# Side-chain changes in a minibinder for a SpoIIIAH-like protein

The target is a SpoIIIAH-like family protein from Paenibacillus.

Target sequence: APADAVTAETGSGTDQTADASKPAKDNTKADKDTAAANTEKTPAKDDAAILDEVASQSVSASSLFTNYLYEREQKNLKDQNDLLALINDMDKTPAENATAKEQLSKLEEKESKITGIEEQLQQKYGEAIVKEEAGETYTVVVLSDKLDVKQAVGIVDLVMKELSVTQDKIRVQYVSQQ

Starting binder sequence: MRLIARLPRPDGRTIYVLGGDDGDRIVFATRYRDPNGEMTWLVRSIMRSSPDWPRAEALADELIARSQ

Predicted complex (target, then binder):
């Protein structure tokens, strides 16, 4: 259970910096001059494990939103550029060029609808993303310590209206600032 | 919207039944923690105009009775 993760890696600023030696019991020499101080002979692996734990715990809710939005923007720019290249490719048939043009138009329209939904939700929740997933399904994630059922219904209603999808394509998630 | 019933399930999900203020819809919703640990809502609205309306009413009545 989660308790063992806490127990194993409490490391919350007590004696865990006892370092590269074994993660031995502190009990060994609490008071002696040599006790905890002498065990600061660093256990480099314990330090590495602590750093790995801190790194994994340092992902904030805000960075989850920021990272997703950045990665999506980079993917969308790449997709747009690929489609523009196909539109202008003189080695393709006119039907292939027209198909790429239609795909670009659909990509831009969907991007506009998704960002519009995100902007509306960000006014209420501070952070929001609409993730497009397989099968034309959508997961909406908002920053909230507690999202109640009426708020969830409102988000689903908004997405159905703006993206013209049925509610079976939508789920709503929330993450707390912690 | 008005919350009509709340039914906790043994598996940790909670089922919610809501009604529209004008009687025009019934909403079933559940909240759960997904396998990745994210708190997740699924929402299903049934409008009075839906051919599924009689089934939605029967299910709502059943869930209301079980929530009491």
């Amino acid at each position: 259970a989660p308790a063992d993760a806490v127990t194993a890696e409490t490391g919350s600023g007590t004696d865990q910096t006892a370092d590269a030696s074994k993660p031995a019991k502190d009990n060994t020499k609490a008071d002696k001059d040599t006790a905890a101080a002498n065990t600061e002979k660093t256990p480099a692996k314990d330090d590495a494990a602590i750093l790995d734990e801190v790194a994994s715990q340092s992902v904030s809710a805000s960075s989850l939103f920021t990272n997703y939005l950045y990665e999506r923007e980079q993917k969308n720019l790449k997709d747009q550029n690929d489609l523009l290249a196909l539109i202008n490719d003189m080695d393709k048939t006119p039907a292939e060029n027209a198909t790429a043009k239609e795909q670009l138009s659909k990509l831009e329209e969907k991007e506009s609808k998704i960002t519009g939904i995100e902007e509306q939700l960000q006014q209420k929740y501070g952070e929001a993303i609409v993730k497009e997933e397989a099968g034309e399904t959508y997961t909406v994630v908002v920053l909230s310590d507690k999202l109640d059922v009426k708020q969830a219904v409102g988000i689903v209603d908004l997405v159905m209206k703006e993206l013209s999808v049925t509610q079976d394509k939508i789920r709503v998630q929330y993450v707390s600032q912690q | 919207m008005r919350l009509i019933a709340r039914l906790p399930r043994p598996d940790g999900r909670t089922i919610y039944v809501l009604g529209g203020d004008d009687g025009d819809r019934i909403v079933f919703a559940t909240r759960y923690r997904d396998p990745n640990g994210e708190m997740t809502w699924l929402v299903r609205s049934i409008m009075r105009s839906s051919p599924d309306w009689p089934r939605a009413e029967a299910l709502a009545d059943e869930l209301i009775a079980r929530s009491q």

Every structure and binding effect described here is a computed prediction, and nothing has been measured.

## The binder's second strand

What happens when Y16F removes a hydroxyl from the binder's second strand?

Prediction: The change is expected to enhance affinity, and this design becomes the running best. Both rings rest against target V149, while binder R31 loosens its contact with target Y174. Phenylalanine may simply be a better match for the nonpolar valine.

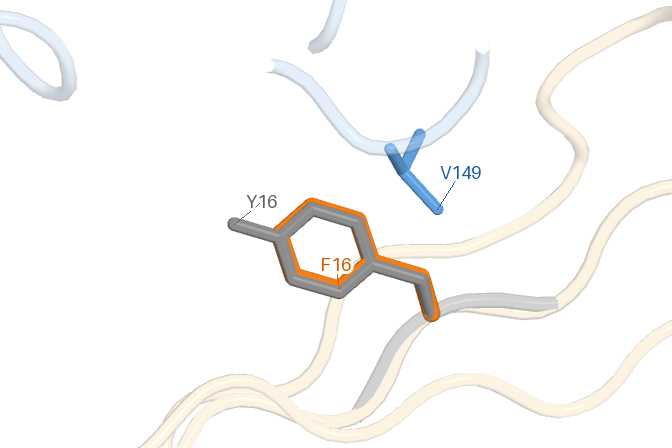
Y16F beside target V149, with the old side chain in gray, the new one in orange and the target in blue. Dashes in these pictures mark polar contacts in a single prediction; a bond that most other predictions lack is treated as absent in the text.

## The third and fourth strands

How does the binder fare with R31A/E38K/R44K, spread over its third and fourth strands?

Prediction: The combination is predicted to diminish binding and is dropped. Binder K38 keeps the contact with target Q173 and adds V175, but brings positive charge near target K131. Binder K44 loses arginine's hydrogen bond to the target Q167 backbone, and A31 has no lasting contact. The binder also shifts, and its D34 loses a salt bridge to target R171. Any of these could contribute.

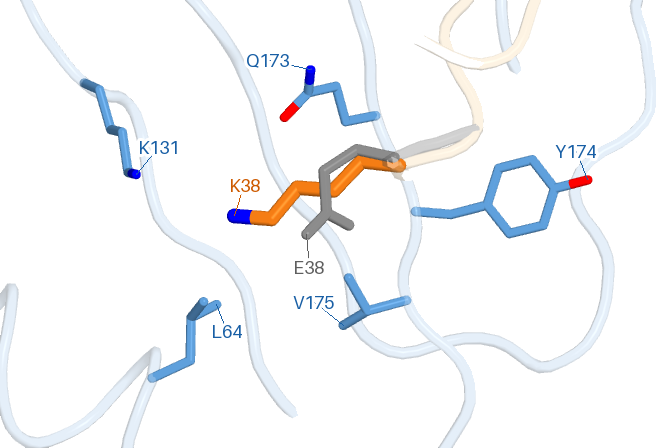
E38K with target L64, K131, Q173, Y174 and V175.

Does S45T, which adds a methyl group on the fourth strand, make a difference?

Prediction: It is predicted to be damaging, so serine stays. Either residue hydrogen-bonds to target Q167 through its own backbone, so the contacts do not explain the result.

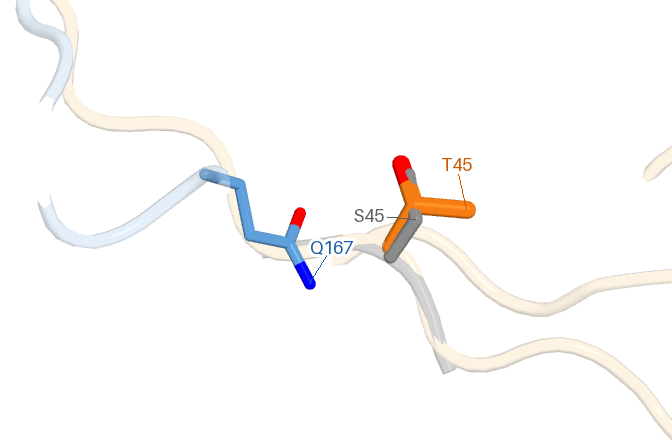
S45T next to target Q167.

What about R31E/E38T/A58R, which alters both strands and the binder's helix?

Prediction: This set is expected to reduce affinity, and the running best stands. Binder E31 gains a salt bridge to target K146 and a hydrogen bond to Y174. Binder T38 touches target Q173 and V175, while R58 makes no stable contact. The gains may be outweighed elsewhere, as binder D34 and R44 lose their respective bonds to target R171 and Q167.

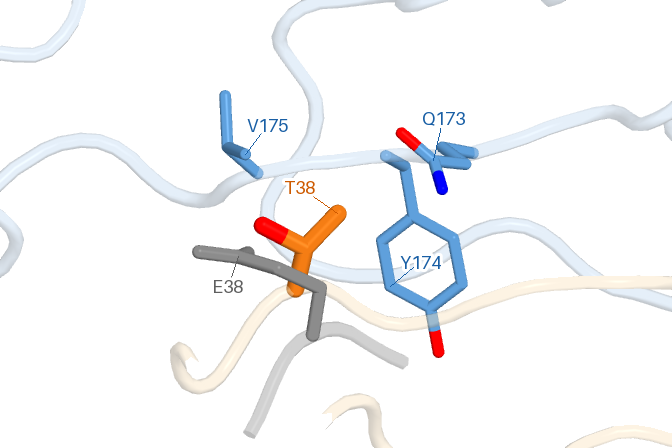
E38T alongside target Q173, Y174 and V175.

## The first and second strands

What follows from I4L/F16Y/P35E, which restores the tyrosine while altering the first strand and a loop?

Prediction: The trio is predicted to be tolerated, without a gain, and is not kept. The binder moves, but its Y16 still meets target V149, and its positions 4 and 35 remain without steady contacts. The other changes or the movement might offset the earlier preference for phenylalanine.

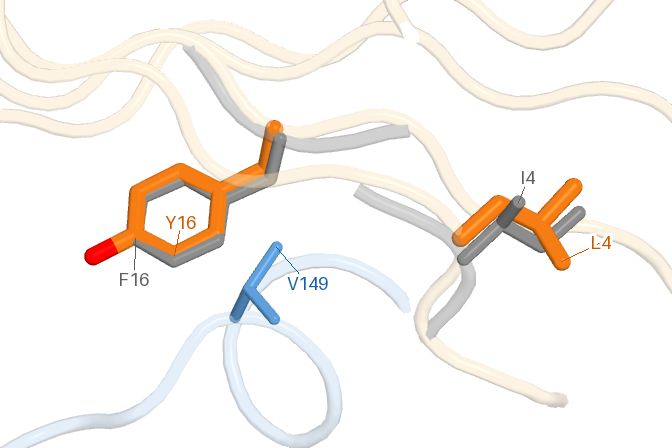
F16Y and I4L, shown with target V149.

How do the first two strands respond to L3I/R6Q/F16R?

Prediction: The changes are predicted to diminish binding sharply and are discarded. Binder position 3 trades a glancing touch on target K150 for packing against V149, position 6 stays out of contact, and binder R31 gains a hydrogen bond to target Y174. Binder R16 still lies against target V149. A charged group on this nonpolar patch is a plausible cost, though the design does not isolate it.

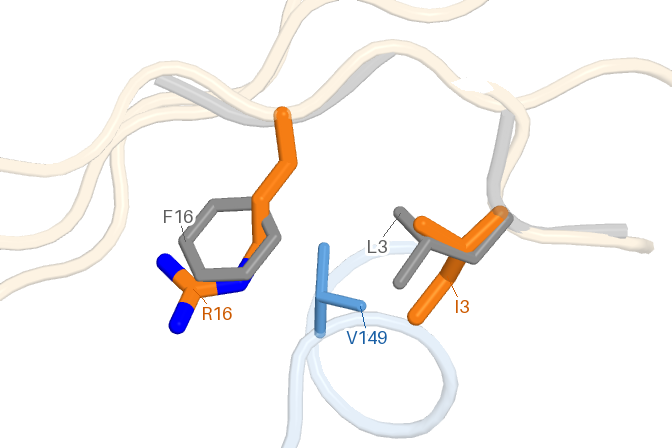
L3I and F16R near target V149.

## Along the third and fourth strands

What does a longer polar side chain, S45Q, do on the fourth strand?

Prediction: It is expected to reduce affinity, so serine remains. Glutamine keeps the backbone hydrogen bond to target Q167, packs against that residue and adds a hydrogen bond to target D157. These gains leave the outcome unexplained. Since threonine also fares worse, the position may prefer a small residue.

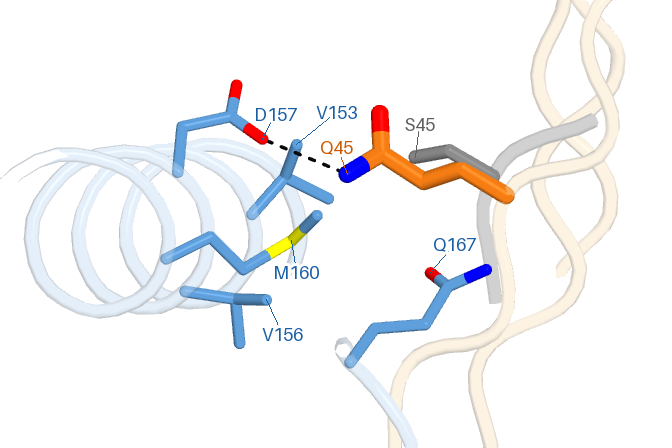
S45Q among target V153, V156, D157, M160 and Q167.

What if R31K exchanges one positive side chain for another on the third strand?

Prediction: The swap is predicted to be damaging and is left behind. Arginine only grazes target Y174, whereas lysine packs against it and forms a hydrogen bond. The contacts offer no clear cause, and they show that an added bond need not improve a design.

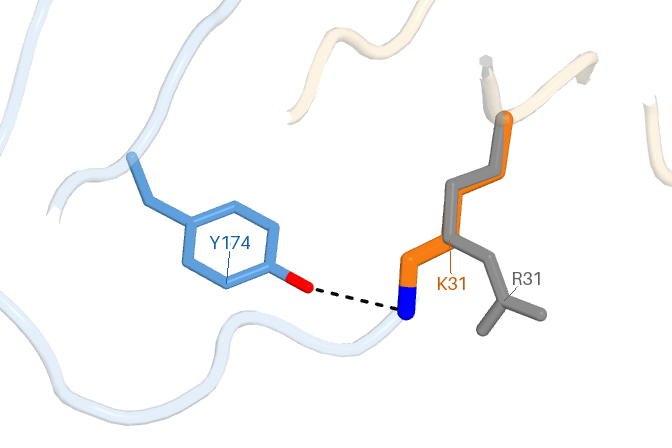
R31K beside target Y174.

Further along that strand, what is the effect of R33P?

Prediction: Proline is predicted to be severely damaging, and arginine is retained. Neither residue holds a contact with the target, yet binder D34 loses its salt bridge to target R171, and binder E38 slips from target Q173 to V175. Proline lacks a backbone NH and fits poorly within strands, so it may distort the structure that presents these residues.

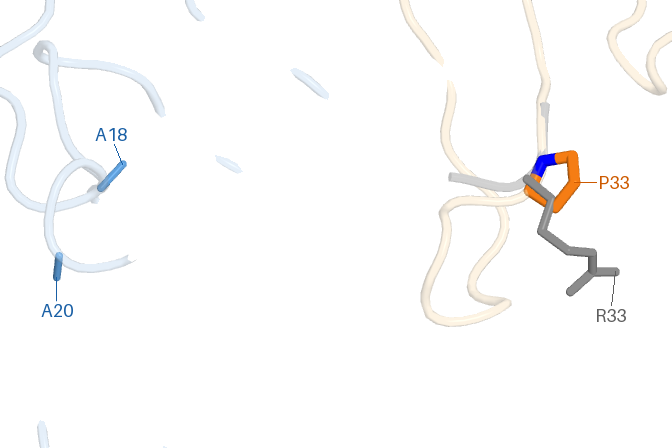
R33P, shown with target A18 and A20.

Does it matter if T40V replaces a hydroxyl with a methyl on the fourth strand?

Prediction: This change is predicted to diminish binding and is not adopted. Threonine lies against target R171 and Q173 and hydrogen-bonds to the latter. Valine keeps only the packing with Q173. Because the two side chains are similar in shape, the hydroxyl probably accounts for the difference.

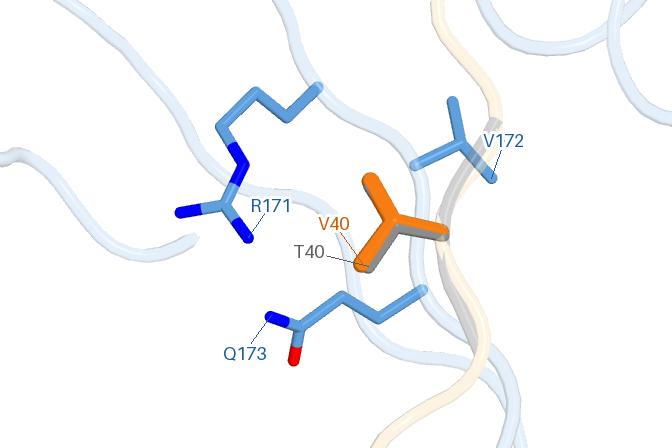
T40V with target R171, V172 and Q173.

## The fourth strand and the helix

What comes of E38V/W41F/W53Y, which pairs fourth-strand changes with one in the helix?

Prediction: Together they are predicted to boost binding, and this design becomes the running best. Binder V38 sheds a charge while staying against target Q173. Binder F41 loses tryptophan's hydrogen bond to the target L147 backbone, but still nestles among target L147, D148, V149, A152 and Y174 and keeps its backbone pairing with V172. Binder position 53 has no regular target contact before or after.

Elsewhere, binder M1 gains contact with target V153. The salt bridge from binder D34 to target R171 disappears, so it is evidently dispensable in this setting. No single change can take the credit.

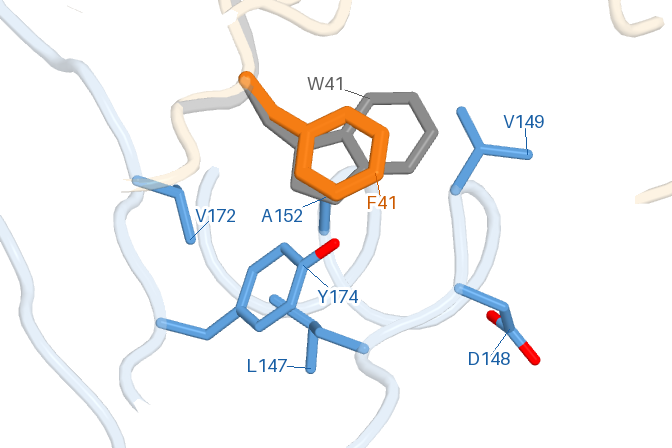
W41F among target L147, D148, V149, A152, V172 and Y174.

## Binder positions 42 to 44

How does R44H, a shorter and mostly neutral side chain on the fourth strand, compare?

Prediction: Histidine is predicted to be tolerated, with no benefit, so arginine stays. Arginine hydrogen-bonds to the target Q167 backbone and packs against Q167 and D168, while histidine merely brushes Q167. Those contacts may contribute little overall.

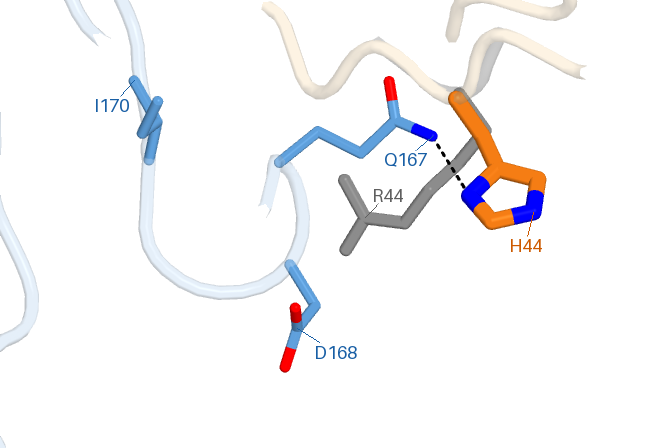
R44H near target Q167, D168 and I170.

What happens when L42D puts a negative charge on the same strand?

Prediction: Affinity is expected to stay about level, and leucine is kept. Leucine rests against target R171, whereas aspartate only skims I170 and R171. Despite the opposite charges, no salt bridge appears.

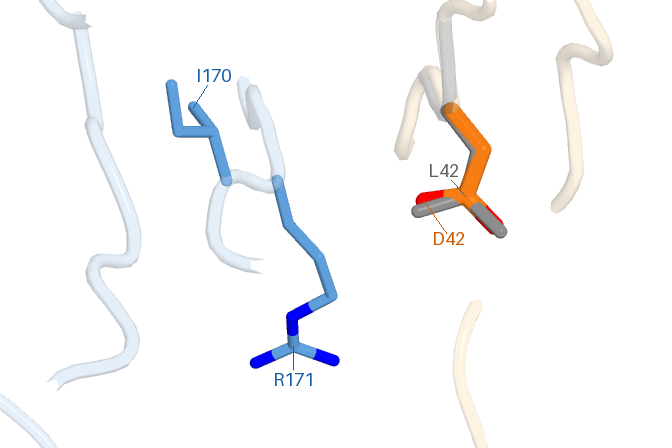
L42D beside target I170 and R171.

And with a positive charge there, L42R?

Prediction: This too is predicted to be tolerated, leaving the running best in place. Arginine maintains contact with target R171 and adds a hydrogen bond to the D168 backbone. The binder resettles so that its V27 meets target V153, its V43 leaves target A152, and its R44 loses both the bond to target Q167 and the packing with D168. Gains and losses may cancel.

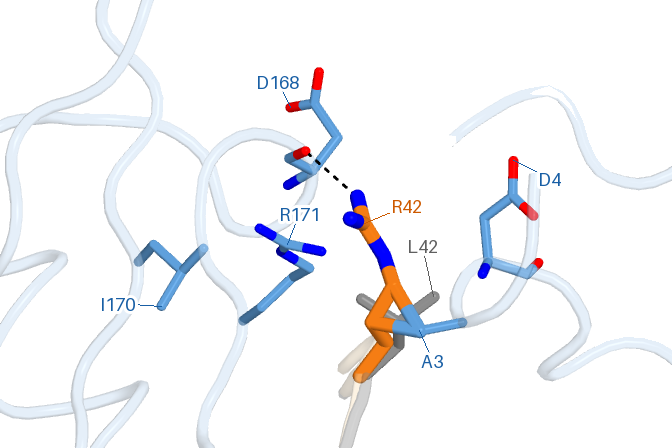
L42R with target residues including D168, I170 and R171.

Where does the neutral, polar L42Q land?

Prediction: Binding is predicted to be essentially unchanged, and the change is not carried forward. The binder shifts, and glutamine makes only faint contact with target I170 and R171. Taken together, these substitutions suggest that leucine's packing against target R171 matters little.

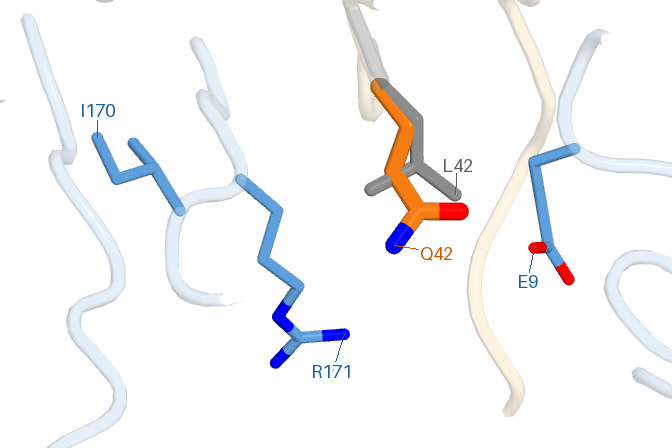
L42Q with target E9, I170 and R171.

What does V43I do by adding a little nonpolar bulk next door?

Prediction: Isoleucine is predicted to be tolerated but brings no advantage, so valine remains. Both sit against A152, V153 and V156 on a target helix, and the extra carbon finds no new partner.

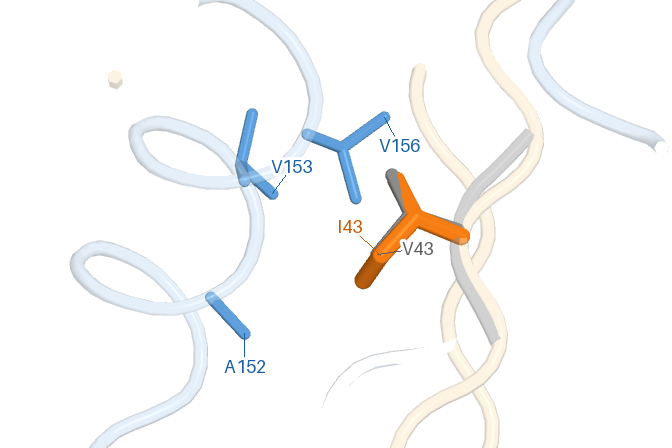
V43I against target A152, V153 and V156.

## The whole interface

The best design overall carries Y16F/E38V/W41F/W53Y. Together these changes are expected to enhance affinity greatly over the start, and the interface is modelled with confidence.

Final binder sequence: MRLIARLPRPDGRTIFVLGGDDGDRIVFATRYRDPNGVMTFLVRSIMRSSPDYPRAEALADELIARSQ

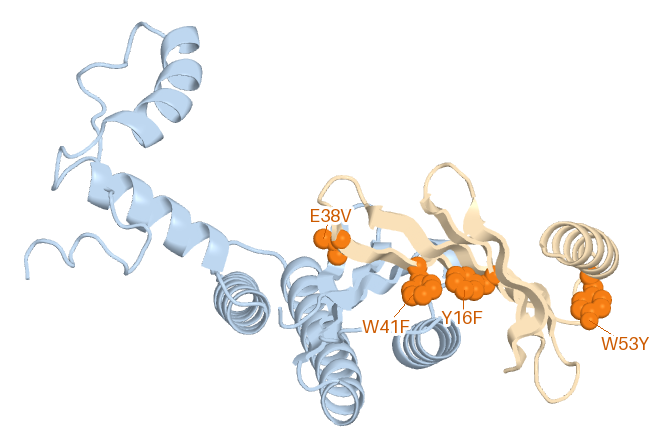
The final complex, with the target in pale blue, the binder in pale orange and side chains that differ from the start as orange spheres.

The predictions favor a binder whose fourth strand pairs with a target strand. Binder M39 and F41 form backbone hydrogen bonds with target Y174 and V172, and binder S45 reaches target Q167 through its backbone. Beside this pairing, the target helix calls for nonpolar side chains: binder F16 and L18 against target V149, an aromatic ring at binder position 41, and valine or isoleucine at 43. Binder M1 also contacts this helix and binder R25 forms a salt bridge with target D157, though neither is varied.

Among the binder's polar residues, the predictions favor threonine at 40, a small serine at 45 and arginine over lysine at 31. Position 42 accepts varied chemistry, 44 accepts histidine, and valine at 38 is supported only as part of a group. The clearest thing to avoid is proline at binder position 33. Arginine at 16 and lysine at 38 also look unfavorable, although that evidence comes from combined changes.